# Fitting a minibinder to a bacterial glutaredoxin

The target is a glutaredoxin family protein from Aerococcus urinae. Its binding site combines a helical stretch, including P20, S24, S27 and Y28, with a neighboring hydrophobic patch formed by F70, P72 and I73.

Target sequence: MRKERWSMKKVIVYSKLSCPACLSVKSYIEGKGFEYIERDITVYEEEFLSLGYRSVPVIVIDGHEPIVGFNPIALEQALEGLENE

The binder is an 87-residue minibinder that meets this surface mainly through its third and fourth helices and the loop between them.

Starting binder sequence: SLNLSPEAREHLARARAALEKIAKRKGKDPDEVGDFFEENAGSILKVFVFLAEVFDLDDFDDEEFEAWEIFIREYNAFLDRAGLKND

Folding the sequences together gives this model.
Amino acid sequence: MRKERWSMKKVIVYSKLSCPACLSVKSYIEGKGFEYIERDITVYEEEFLSLGYRSVPVIVIDGHEPIVGFNPIALEQALEGLENE
Amino acid sequence: SLNLSPEAREHLARARAALEKIAKRKGKDPDEVGDFFEENAGSILKVFVFLAEVFDLDDFDDEEFEAWEIFIREYNAFLDRAGLKND
């Protein structure tokens, strides 16, 4: 019950097509059993640029600093924080 | 303990073969990459930390990206069949 509602409290992945790092991020998050919202930057350009970034992937996790690029150690730490909530 | 089904072993072998293809194309030792992957396949963190260090994920050509897609698919299937996906 509470896990499903907190799953909508969210992991957002800003991505594009043909992006190995983007695939790796998504695979990592899925492999750890988390859901995420994917935002293709060609669709979400204005929103993505307003965050101050120019490259993908960027991962936004509630309660954590955004993660730039594929950083599995940072992802692991941030995802563990969500699990403990 | 791991489920040692033939399907899980096949997925692991295909994932390894895809990594070896990328390693060869990038001038890395394919046996070293494949051995590390297979020895550590049960740890998603160790696998991806290693692969991010060995491969420049920003510098893939189309064939390397195709092999990476195969690796991702087969590794995820391996984790699922081996009962490791939730850990």
């Amino acid at each position: 019950m509470r896990k499903e509602r907190w799953s909508m409290k969210k992991v957002i992945v800003y991505s594009k097509l043909s992006c190995p790092a983007c695939l790796s991020v998504k695979s990592y998050i899925e492999g750890k059993g988390f859901e995420y919202i994917e935002r293709d930057i060609t669709v979400y350009e204005e929103e993505f640029l307003s965050l101050g970034y120019r490259s993908v992937p960027v991962i936004v996790i509630d309660g954590h600093e955004p993660i730039v690029g594929f950083n599995p150690i940072a992802l692991e730490q941030a995802l563990e924080g969500l699990e403990n909530e | 303990s791991l489920n040692l089904s033939p399907e899980a072993r096949e997925h692991l072998a295909r994932a390894r073969a895809a990594l070896e293809k990328i390693a060869k194309r990038k001038g890395k030792d394919p046996d070293e990459v494949g051995d590390f992957f297979e020895e550590n396949a049960g740890s998603i963190l160790k696998v991806f930390v290693f692969l991010a260090e060995v491969f420049d994920l920003d510098d893939f050509d189309d064939e390397e990206f195709e092999a990476w897609e195969i690796f991702i698919r087969e590794y995820n299937a391996f984790l699922d069949r081996a009962g490791l996906k939730n850990d």

Each mutant makes one substitution in the incumbent, the best binder so far, and is compared with it. Every structure here is computed rather than measured, as is every gain, loss or lack of change.

1. I44L alters the binder's third helix, where isoleucine rests against target Y28 and G31. The substitution is predicted to strengthen binding, and the mutant becomes the incumbent. Leucine keeps those contacts and also reaches target K32. Moving the branch farther from the backbone may improve the fit, and leucine generally suits helices well.

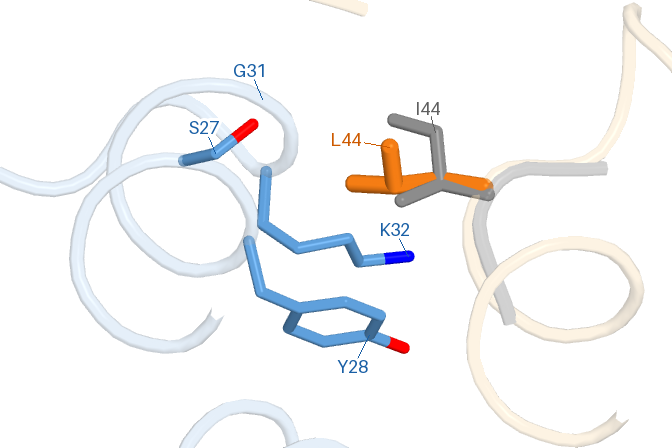
I44L beside target S27, Y28, G31 and K32, with the old side chain gray, the new one orange and target residues blue. Each close-up shows one of several predicted models, with close polar atoms joined by dashes; some don't hold up in repeat predictions, and the text doesn't count them.

2. A52S adds a hydroxyl to a third-helix alanine that touches target F70. Predicted binding is about the same, so alanine stays. Serine still meets F70, suggesting that there is room for a small polar group but little use for it.

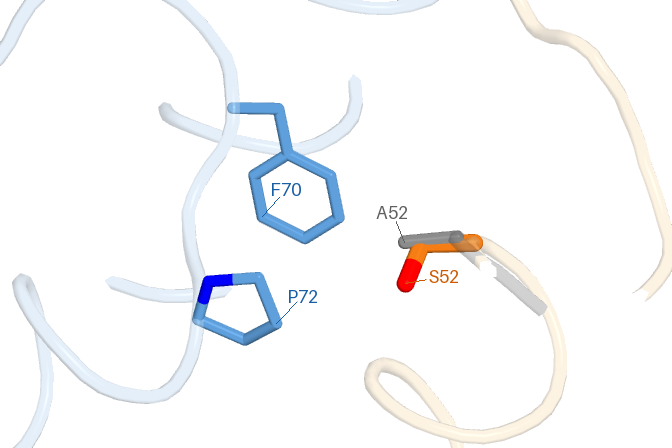
A52S with target F70 and P72.

3. L57K puts a positive charge in the binder's connecting loop, where leucine lies against target F70. The calculation strongly disfavors it, and it is dropped. Lysine contacts target P20 instead of F70. A charged, flexible side chain is probably a poor cover for this largely nonpolar surface.

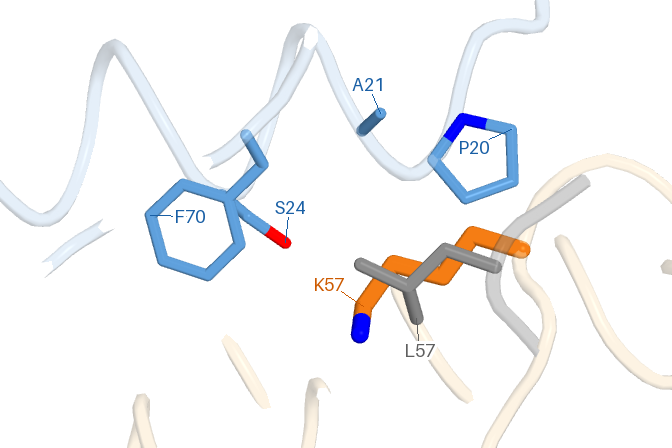
L57K with target P20, A21, S24 and F70.

4. K85I replaces a lysine near the binder's C-terminus that contacts target G31. The calculation shows no clear preference, leaving the incumbent in place. Isoleucine only grazes the target from E30 through G33, so it likely buries too little surface to matter.

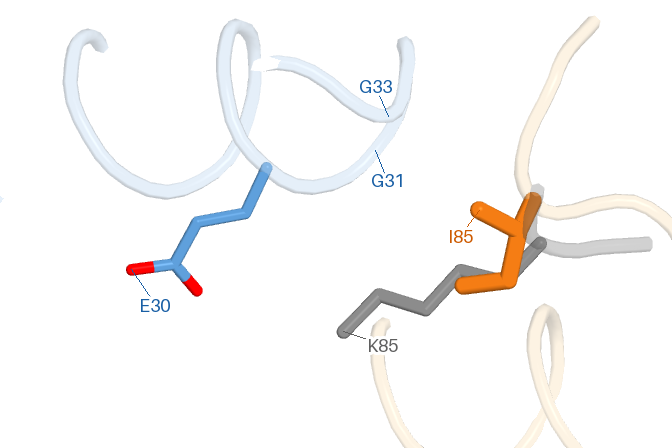
K85I near target E30, G31 and G33.

5. F48L removes an aromatic ring from the third helix, where it nestles among target S24, Y28, F70 and P72. This is predicted to weaken binding greatly, and phenylalanine is kept. The mutant cannot be placed reliably on the target, so its contacts are unknown. Leucine may be too small to span both halves of the site.

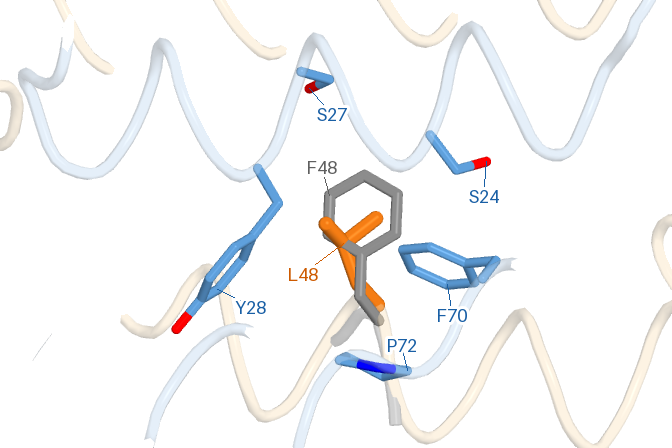
F48L with target S24, S27, Y28, F70 and P72.

6. L57H exchanges the loop leucine on target F70 for a polar ring. Computed binding hardly changes, and the substitution is not adopted. Histidine retains F70, touches target P20 and A21, and hydrogen bonds to target S24. Meanwhile, binder N86 gains a backbone hydrogen bond with target G31 as binder K85 loses contact there. The new interactions may only repay the cost of taking polar groups out of water.

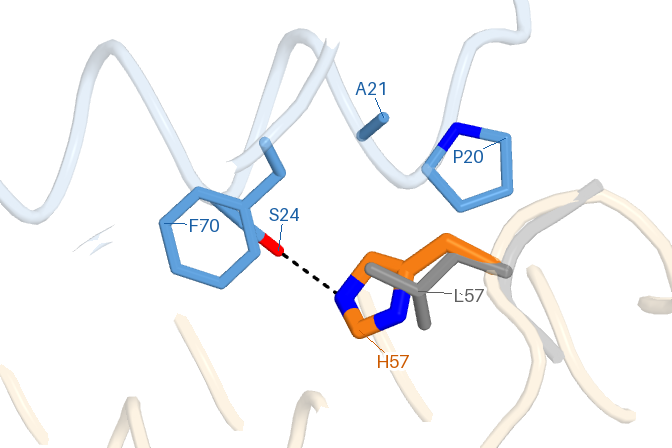
L57H with target P20, A21, S24 and F70.

7. A52R puts a long, positive side chain in place of the alanine beside target F70. The effect is neutral in the calculation, so the incumbent stands. Arginine lies along target F70 and P72 and hydrogen bonds to the F70 backbone. Immobilizing such a flexible residue may offset what those contacts offer.

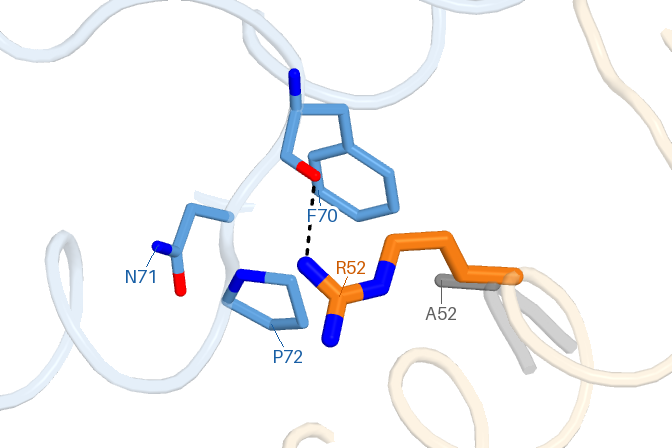
A52R with target F70, N71 and P72.

8. A52D gives the same alanine, next to target F70, a short acidic replacement. A large weakening of binding is predicted, and the mutant is discarded. Aspartate scarcely reaches F70, and binder D87 now sits near the like-charged target E83. Aspartate's poor fit in helices, with its charge held close to the backbone beside a hydrophobic patch, could explain the loss.

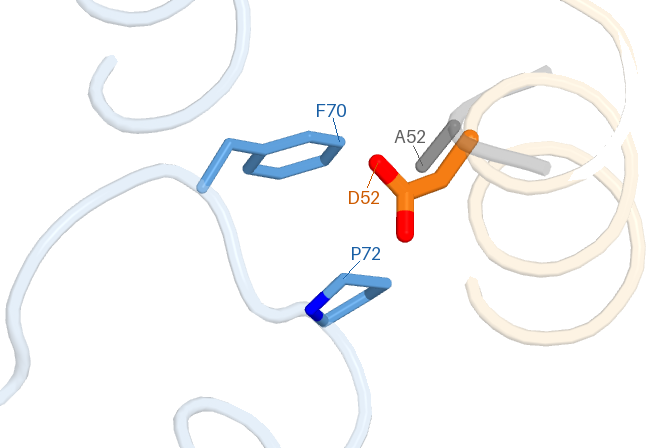
A52D with target F70 and P72.

9. N76K changes a fourth-helix asparagine that hydrogen bonds to target S27. The mutant is favored by the calculation and becomes the incumbent, carrying I44L with it. Lysine makes no lasting contact with the target, and binder K85 no longer touches target G31. The contacts do not explain the gain, although lysine's greater preference for helices might contribute.

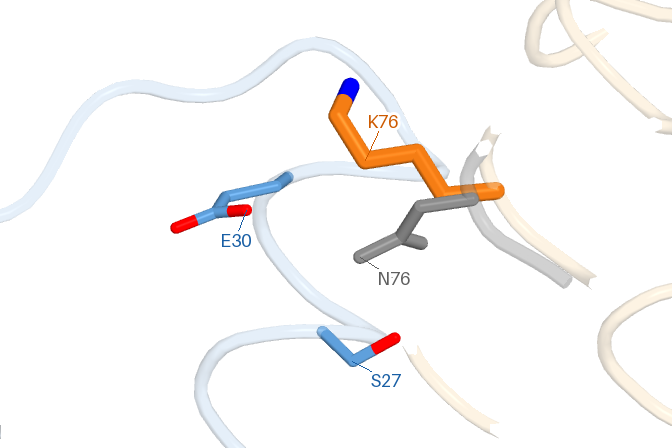
N76K near target S27 and E30.

10. F60E swaps a loop phenylalanine resting on target P20 for an acid. It is predicted to weaken binding and is not kept. Glutamate forms a salt bridge with target K16, and binder A52 reaches target P72. However, binder W68 loses its hydrogen bonds to target S24 and the P20 backbone, while binder L45 leaves target I73. The salt bridge seems not to make up for a wider shift in the fit.

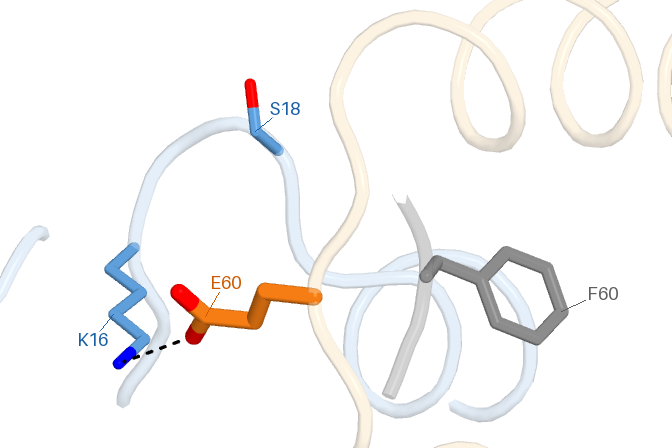
F60E near target K16 and S18, with the old binder laid onto the new pose.

11. A52E brings glutamate to the alanine position touching target F70. Predicted binding stays roughly level, and alanine remains. Unlike aspartate, glutamate keeps a proper contact with F70. Negative charge alone is therefore unlikely to be the problem here: the longer side chain suits a helix better and may carry its charge out toward water.

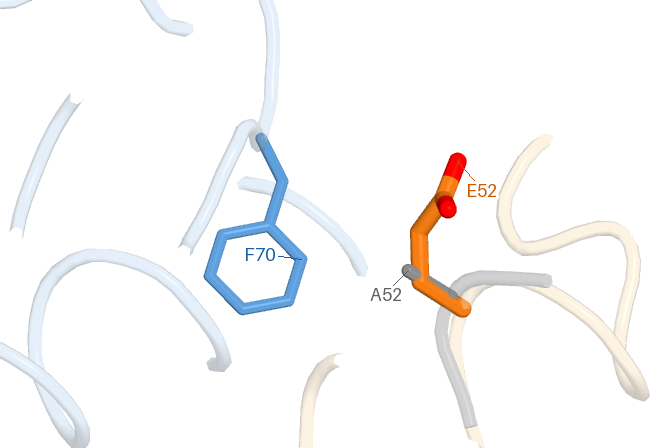
A52E with target F70.

12. L57I rearranges the branching of the loop leucine, which in this incumbent contacts target A21 and F70. The calculation rates the two about equally, so leucine is retained. Isoleucine holds those contacts and adds target P20. Binder F48 loses target S24, and binder W68 loses its hydrogen bond to the P20 backbone, so gains and losses may cancel.

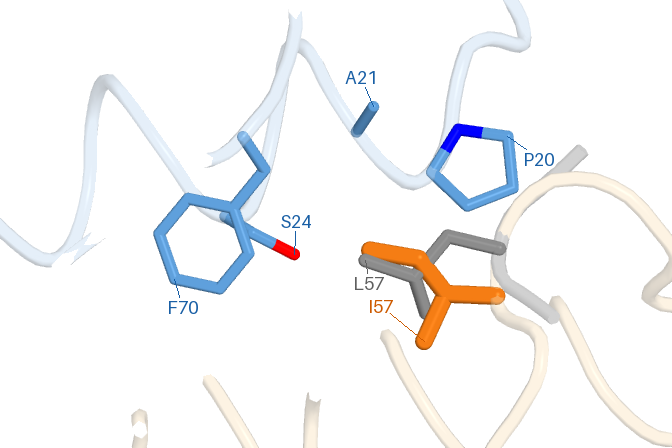
L57I with target P20, A21, S24 and F70.

13. L45V shortens a third-helix leucine that spans target Y28, P72, I73 and E76. The substitution is disfavored by the calculation and set aside. Valine touches only Y28, which suggests that this position needs leucine's reach to cover the surface around P72 and I73.

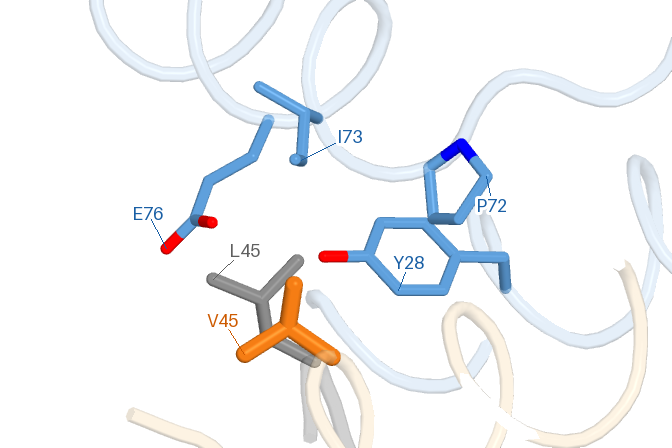
L45V with target Y28, P72, I73 and E76.

14. F48I places isoleucine where the binder's phenylalanine meets target S24, Y28, F70 and P72. Binding is predicted to weaken sharply, and the incumbent is unchanged. As with leucine, no dependable model of the complex emerges. Together, these mutants imply that the ring's size and flat shape matter beyond its hydrophobicity.

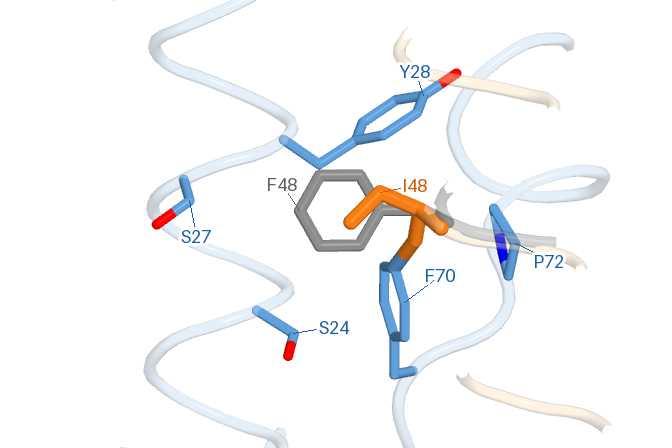
F48I with target S24, S27, Y28, F70 and P72.

15. F60Y adds a hydroxyl to the loop phenylalanine on target P20. The calculation disfavors it, so phenylalanine stays. Tyrosine keeps P20, touches target S18 and hydrogen bonds to its backbone. Yet the changes seen with F60E recur: binder A52 gains target P72, binder L45 loses target I73, and binder W68 loses its hydrogen bonds. A polar tip here may draw the binder into a less suitable position.

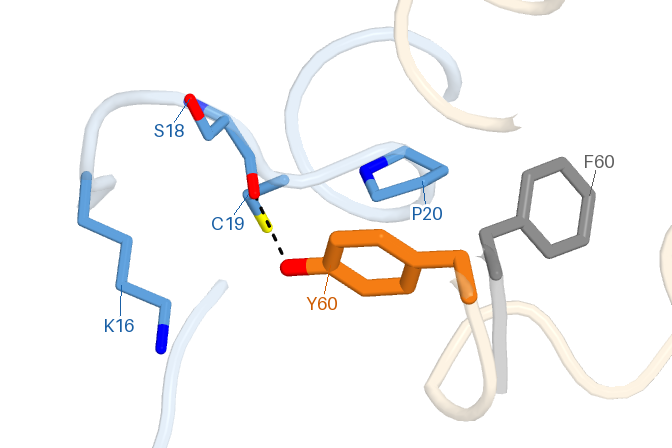
F60Y with target K16, S18, C19 and P20.

16. I72L alters a fourth-helix isoleucine lying against target L23 and S27. Little change in binding is predicted, and the mutant is not carried forward. Leucine contacts only L23. Elsewhere, binder F48 loses target S24, binder L57 loses target A21, and binder W68 loses its hydrogen bond to target P20. These particular contacts appear to have some slack.

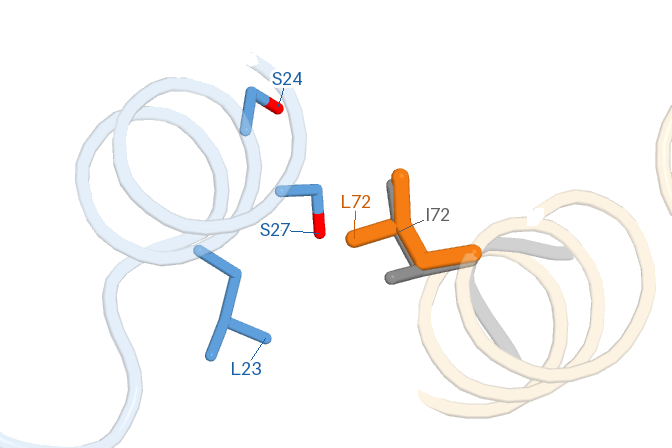
I72L with target L23, S24 and S27.

17. A52L adds hydrophobic bulk to the alanine facing target F70. It is neither clearly favored nor disfavored by the calculation, and alanine is kept. Leucine covers target F70 and P72, but binder F48, L57 and F65 lose contact with target S24, F70 and C19, respectively. The extra bulk seems to redistribute packing without improving it.

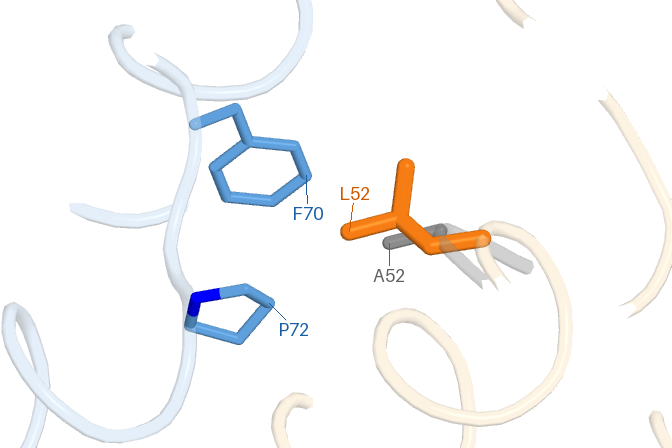
A52L with target F70 and P72.

The best design overall carries I44L and N76K. It is strongly favored over the starting binder by the calculation, and its interface is predicted with confidence.

Final binder sequence: SLNLSPEAREHLARARAALEKIAKRKGKDPDEVGDFFEENAGSLLKVFVFLAEVFDLDDFDDEEFEAWEIFIREYKAFLDRAGLKND

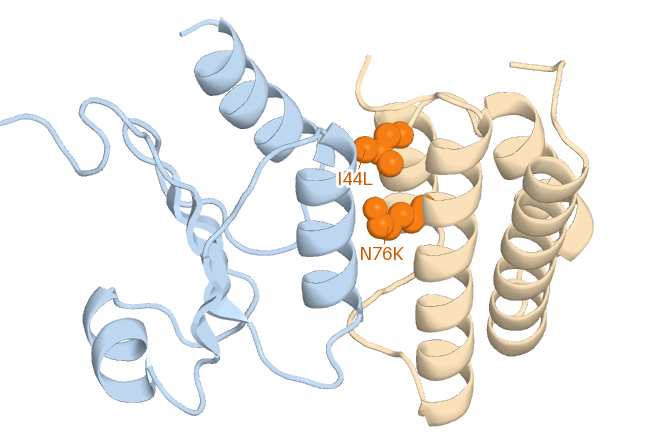
The final complex, with the target pale blue, the binder pale orange and the side chains from I44L and N76K as orange spheres.

Against this target, the predictions favor a hydrophobic helix face laid across Y28, F70, P72 and I73. Binder F48 is central, and neither aliphatic replacement can stand in for its ring. Binder position 45 does better with leucine's reach than with valine, and position 44 prefers leucine to isoleucine. In the binder's loop, position 60 favors phenylalanine on target P20, while position 57 accepts leucine, isoleucine or histidine. Binder V49, F65 and W68 also line the modelled interface, though no mutant tests them directly.

Binder position 76 favors lysine over asparagine even without a steady target contact, and position 52 tolerates varied side chains with no predicted benefit. The calculations argue against aspartate at 52, lysine at 57, glutamate or tyrosine at 60, and smaller side chains at 45 or 48. No mutant that adds a hydrogen bond or salt bridge to the target is predicted to strengthen binding, so the predictions put well-fitted nonpolar packing first.